User: What is the target, and where does the binder sit on it?

Target sequence: MRRQLATLRDSLGPRGFLSVADLKERRRLYDRLGMSVTAPTEQPEVVRSDVVLDSGSTVRARIYQPAEDRCEGGLLYIHGGGMVMGSIEAEDAYAARLASGTGATTISIDYRLAPEHPYPAAIDDCTAALTWLMGSGHTLGIDPDRVAVYGVSGGGGLAAALALRWRHRRDPPIALLALAAPMLDDRTGEQGTQPALGVWDSEHNIEAWRHILGDTAGGTEVPADAAAARATDLTGMPPTFLDVGSLDLFLPENLRFAQGLATAGVSLELHVHPGAYHGFDQLAPGAERTRQAWARRIEALRRALRRDPTLP

Starting binder: MSEEEIERLRRRFERLARELTELFTELAERMANDEGSEELARRAGRAYNEAFDALRALDRAERRAR

Structure prediction before any mutation:
């Protein structure tokens, strides 16, 4: 295990995206590679609609409505890419898989990216989207008491930060916070090499947090709605599902966050997937581990978003 | 820049992307069972870099043709 971990990390040498200084080119390549490797298994049909959500602030979104097995649940999907890359288009198959698997109307958003729009732009866009969903989602048949938030990688960090903000609101609570390998801690990578596999390493992480937070990245005064690992009290966080690979850069910070959730009395389902690296759910679509991870995610979301047939 | 050259670059990238996911899938399965190897990890890393380089070449060719 340790030898394979070191070898893969070293073999990903001058890593593609970091070798591309032009951000427009980098984002274009990130999106195209993602679309090529996540072209998926066969899925039931979903109807896509592109809209602008307006809750006082605007954000571009794509709405995914399952053609079959549709429920009254709503799902806010927050894409990955370290808050510096990614788009609705790049993760279209991912959002569609969530919609078809859960039966929930799913909303993917184009939140503003760093460095053009540093903190708090992305988290403000996520807040605006959830505000719209809770207040106007009924126009899509969504029950505001059955709304979940799903975030992956950088989008997982935003999902956690959104939940931290939302717990202070009068709006309906988030029914489930679902976090796939979330990017939570702006300090990760500062202490040198960490054993990790995947397409996102310490160097990627340090650069991305620098774009998000500028010179304050890794410092002493970083708000918890910028980097959720900075929160010292997780009381009031919604029921949470968190999964992460055992070889993922984010494993230690995800375990610390899970411990914080448990200490705060939050209902927590945690999975650590043996041998899984960052990006396995997209880069290794045929792996048994990947299928098991997706099954667990979908099951947790279905329990939160669909009516319980065994009510007392 | 001819449409034929762009089509060749696109087919090359698509092939390398498929090989990338096949190797990363094998790596995930073996690492889950503590059956990974330095050789397999090296092959996966090379496959990633090759697919990325092919994508960059394709992207540049398409942009020059505009």

Expert: The target is an alpha/beta hydrolase fold-3 domain-containing protein from Actinomycetes. The 66-residue minibinder lays two helices across a site that includes the target's Leu29 and Leu33, its charged Glu25, Arg28 and Arg32, and the stretch from Gly275 to Arg289. All structures and binding outcomes here are predictions, with no measurements behind them.

User: In which direction does E38D+F52M+E62A push binding?

Expert: Downward, in the prediction. Binder Phe52 rests against target Gly16, Phe17, Val20 and Leu29, whereas Met52 reaches Phe17 and Leu33. Ala62 gives up a salt bridge to target Arg32. These losses may outweigh the new salt bridge from Asp38 to target Arg3. The starting binder remains the parent sequence.

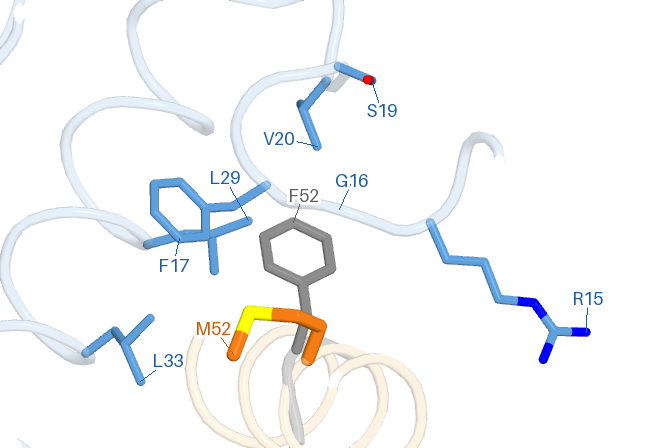
F52M, with the old side chain gray, the new one orange, and target residues including Phe17, Val20 and Leu33 blue. Here and below, any dashes link polar atoms that lie close in one sampled model; the description keeps to bonds found in a majority of the models.

User: Is the L27A+S37A+R63N mutant a stronger binder than the parent sequence?

Expert: No, it is predicted to be far weaker. Binder Leu27 lies against target Leu8 and Tyr277, and alanine seems too short to replace it. Asn63 only grazes target Arg28, and the loop carrying Ala37 loses its backbone hydrogen bond to target Gln4.

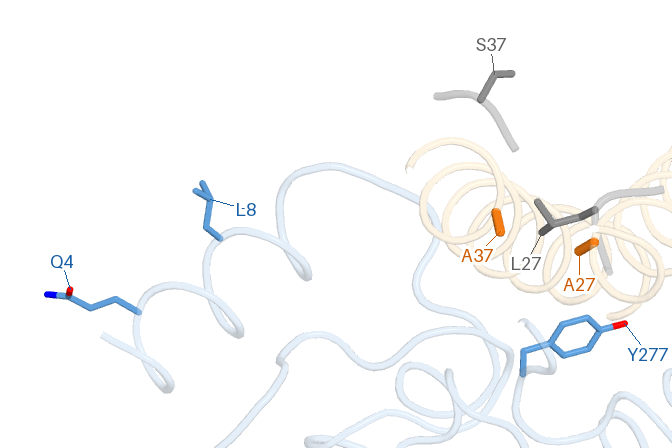
L27A and S37A near target Gln4, Leu8 and Tyr277.

User: How does A32P+R56Y+L58I change affinity?

Expert: It is expected to lower it sharply. Tyr56 still meets target Val20 and Leu29 but lacks arginine's salt bridge to target Glu25. Pro32 gains contacts, yet proline may strain the binder's first helix. Ile58, like leucine, only brushes target Arg32.

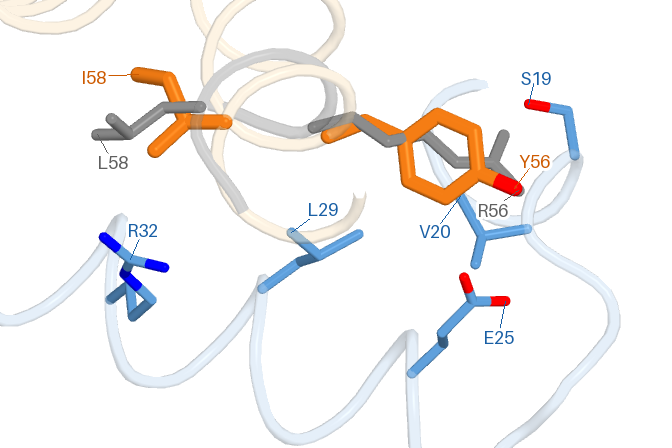
R56Y and L58I beside target Val20, Glu25, Leu29 and Arg32.

User: Does A32S+E38Q+Y48Q+L55M bind more tightly than the parent sequence?

Expert: No, modelled binding is much weaker. Binder Tyr48 covers target Leu12, Leu33 and Val199, a hydrophobic patch that the smaller, polar Gln48 largely leaves. That is a plausible cause, since Met55 keeps leucine's partners, although Gln38 also shifts from target Arg3 and Thr7 to Leu8.

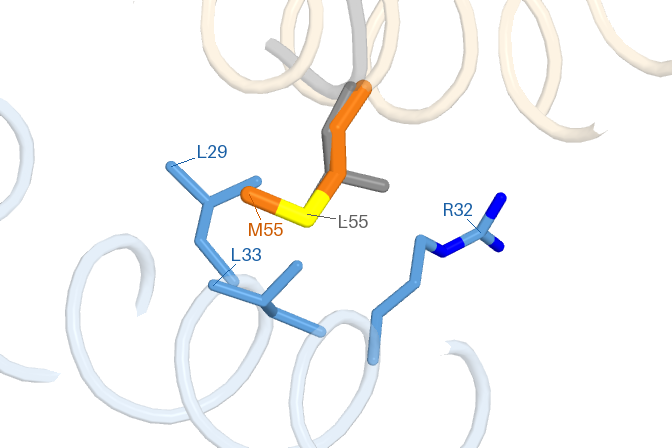
L55M against target Leu29, Arg32 and Leu33.

User: Evaluate T25M+L27I+M31F+R56L against the parent sequence.

Expert: It is predicted to underperform by a wide margin. Leu56 loses the salt bridge to target Glu25 and the contact with Val20, suggesting that arginine's charge and reach matter. Phe31 trades target Met1 and Gly275 for Leu197, while Met25 and Ile27 keep the same neighbours.

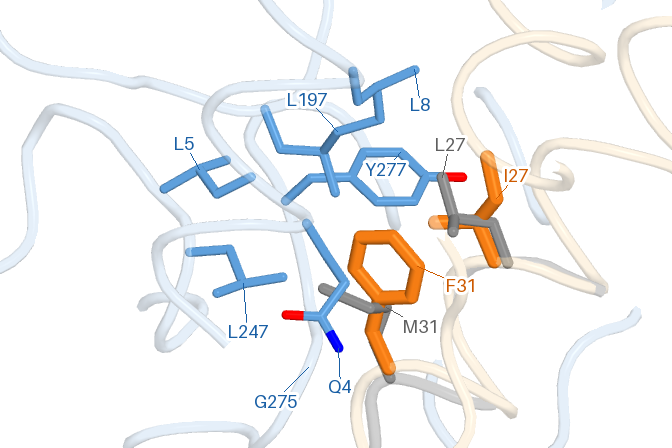
M31F and L27I among target Leu8, Leu197, Leu247 and Tyr277.

User: Does T21Q+M31L+G36D make this a weaker binder?

Expert: Not weaker, just about equivalent in the prediction. Gln21 gains a hydrogen bond to the backbone of target Val37, while Asp36 loses glycine's bond to target Gln4, perhaps an even trade. Leu31 preserves methionine's contacts. The parent sequence is still the starting one.

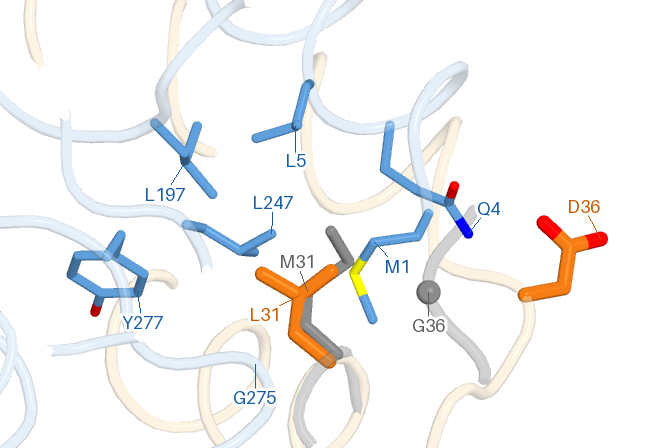
M31L and G36D near target Met1, Gln4, Leu247 and Gly275.

User: Which way does A17V+F24H+A28L move binding?

Expert: Upward, as computed. Binder Ala28 touches only target Tyr277, but Leu28 also reaches Ala276, Phe280, Ala284, Ala287 and Arg289, apparently filling a largely nonpolar hollow. His24 keeps a ring against target Tyr277 and adds a hydrogen bond to it. Val17 settles onto target Ser36 and Val37. Any of these edits may contribute, and all enter the parent sequence.

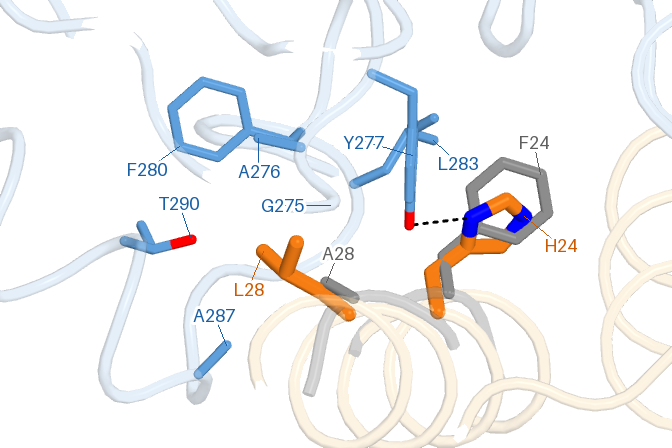
A28L and F24H with target Ala276, Tyr277, Phe280 and Leu283.

User: Is E29D+Y48F+D59Y stronger than this new parent sequence?

Expert: No, predicted binding is equivalent, so the edits are not kept. Phe48 holds target Leu33, Val199 and Leu283, suggesting the hydroxyl is dispensable, and Asp29 keeps glutamate's contacts. Tyr59 loses salt bridges to target Arg28 and Arg32, but removing a negative charge near target Glu25 may compensate.

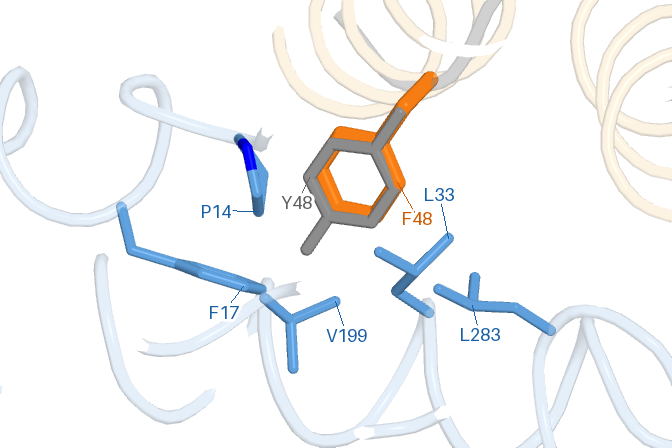
Y48F beside target Leu33, Val199 and Leu283.

User: What does L28D+M31K+Y48H+E62R do to affinity?

Expert: It lowers predicted affinity greatly. Asp28 pairs with target Arg289 but abandons most of leucine's packing. His48 leaves target Leu33, Val199 and Leu283 for Leu12, and Arg62 turns attraction to target Arg32 into likely repulsion. A backbone hydrogen bond between Lys31 and target Gln4 apparently cannot offset this.

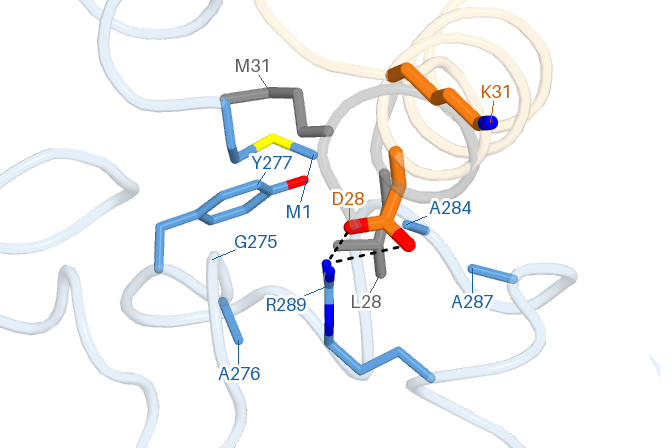
L28D and M31K near target Gly275, Tyr277, Ala287 and Arg289.

User: Does T25N+L28A+D59Y+R63V hold the target more tightly than the parent sequence?

Expert: No, computed binding is weaker. Ala28 retreats to target Tyr277 alone, probably leaving the hollow unfilled. Tyr59 again forfeits aspartate's salt bridges and Val63 loses touch with target Arg28, although Asn25 adds a hydrogen bond to the backbone of target Gly286.

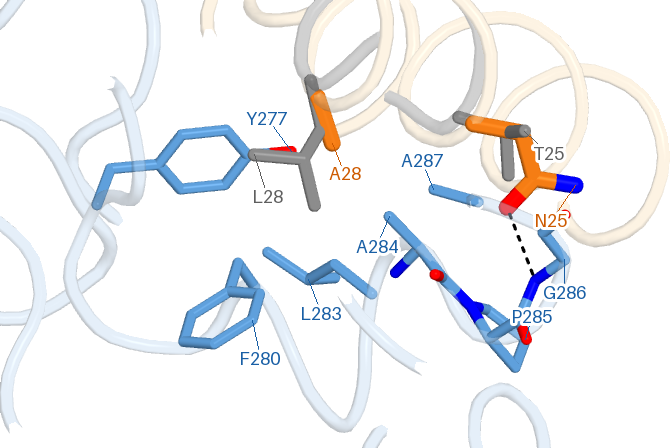
L28A and T25N with target Tyr277, Phe280, Ala284 and Gly286.

User: Assess F13V+L27Y+L28Q+E62I relative to the parent sequence.

Expert: It is expected to fall far short. Gln28 bonds to the backbone of target Gly275 but loses Tyr277, Phe280 and Arg289. Val13 no longer reaches target Leu33, and Ile62 cannot form a salt bridge with target Arg32. Tyr27 gains target Leu8, but binder His24 loosens from target Tyr277, so the cost may be spread widely.

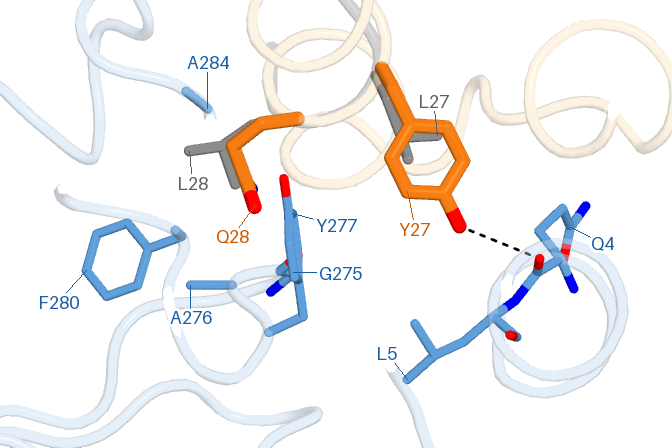
L28Q and L27Y around target Gly275, Ala276, Tyr277 and Phe280.

User: Would T25N+E29D+G45Q+Y48F weaken the binder?

Expert: No, it is in fact predicted to be stronger, and becomes the parent sequence. Asn25 hydrogen-bonds to the target backbone at Gly286 and Ala287, and Asp29 at Glu288 and Arg289; short polar side chains often suit exposed backbone. Gln45 leans on target Leu12, which glycine hardly reaches, and Phe48 retains target Leu33 and Leu283. Only G45Q is untried before this mutant, but the other edits have different companions now, so the credit cannot be assigned.

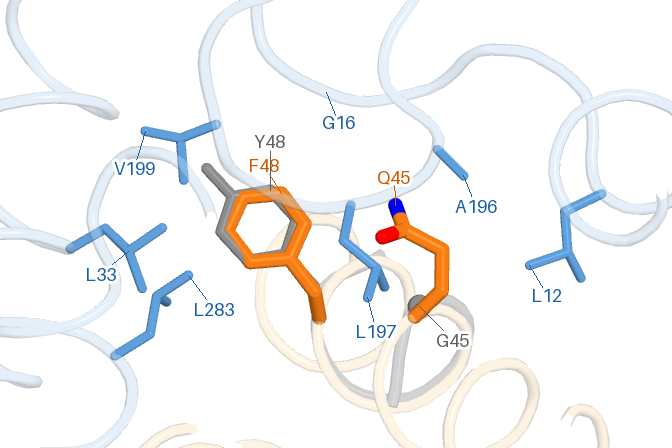
Y48F and G45Q near target Leu12, Leu33, Val199 and Leu283.

User: In which direction does L28A+M31L+D59Y shift binding?

Expert: Downward, by prediction. Ala28 again surrenders leucine's contacts, including target Phe280 and Ala284. Leu31 meets target Leu247, Gly275 and Tyr277, and Tyr59 replaces a salt bridge to target Arg28 with a hydrogen bond. Both M31L and D59Y appear in earlier neutral mutants, making L28A the likeliest cause.

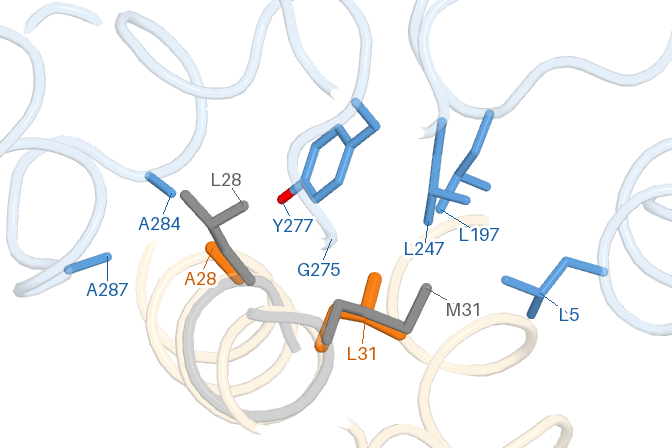
L28A and M31L among target Leu247, Gly275, Tyr277 and Ala284.

User: Is L20M+A32G+D34S+L55V stronger than the parent sequence?

Expert: No, it is modelled as about equal, and is not kept. Met20 gains packing against target Leu283, while the shorter Val55 loses target Leu33, changes that may cancel. Binder positions 32 and 34 contribute little contact either way.

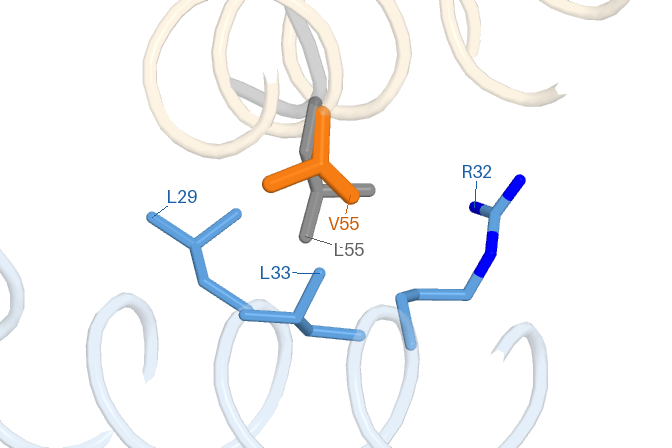
L55V beside target Leu29, Arg32 and Leu33.

User: Which design is best overall, and what does this target want?

Expert: The best carries A17V+F24H+A28L and T25N+E29D+G45Q+Y48F, and is predicted to bind better than the start.

Final binder: MSEEEIERLRRRFERLVRELTELHNELLDRMANDEGSEELARRAQRAFNEAFDALRALDRAERRAR

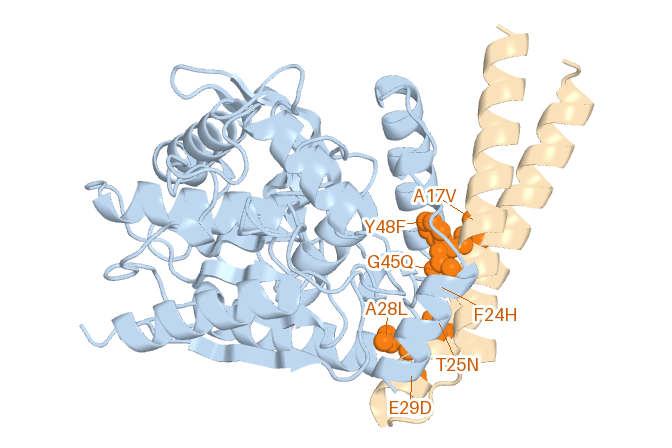
The final complex, with the target pale blue, the binder pale orange, and side chains that differ from the start as orange spheres.

Because the edits come in groups, lessons about single positions are inferences. On the binder's first helix, the predictions favor leucine at 28 for the hollow by target Phe280, with Leu27 and a hydrogen-bonding ring, His24, against target Tyr277. They also favor nonpolar Val17, and short polar Asn25 and Asp29 facing the target's backbone.

On the second helix, they favor phenylalanine or tyrosine at 48 and phenylalanine at 52 over hydrophobic surface, with Gln45 reaching target Leu12. Binder Arg56 and Glu62 supply the opposite charges to target Glu25 and Arg32.

They disfavor small or polar residues at binder position 28, glutamine or histidine at 48, losing the salt bridges at 56 or 62, and possibly proline in the first helix.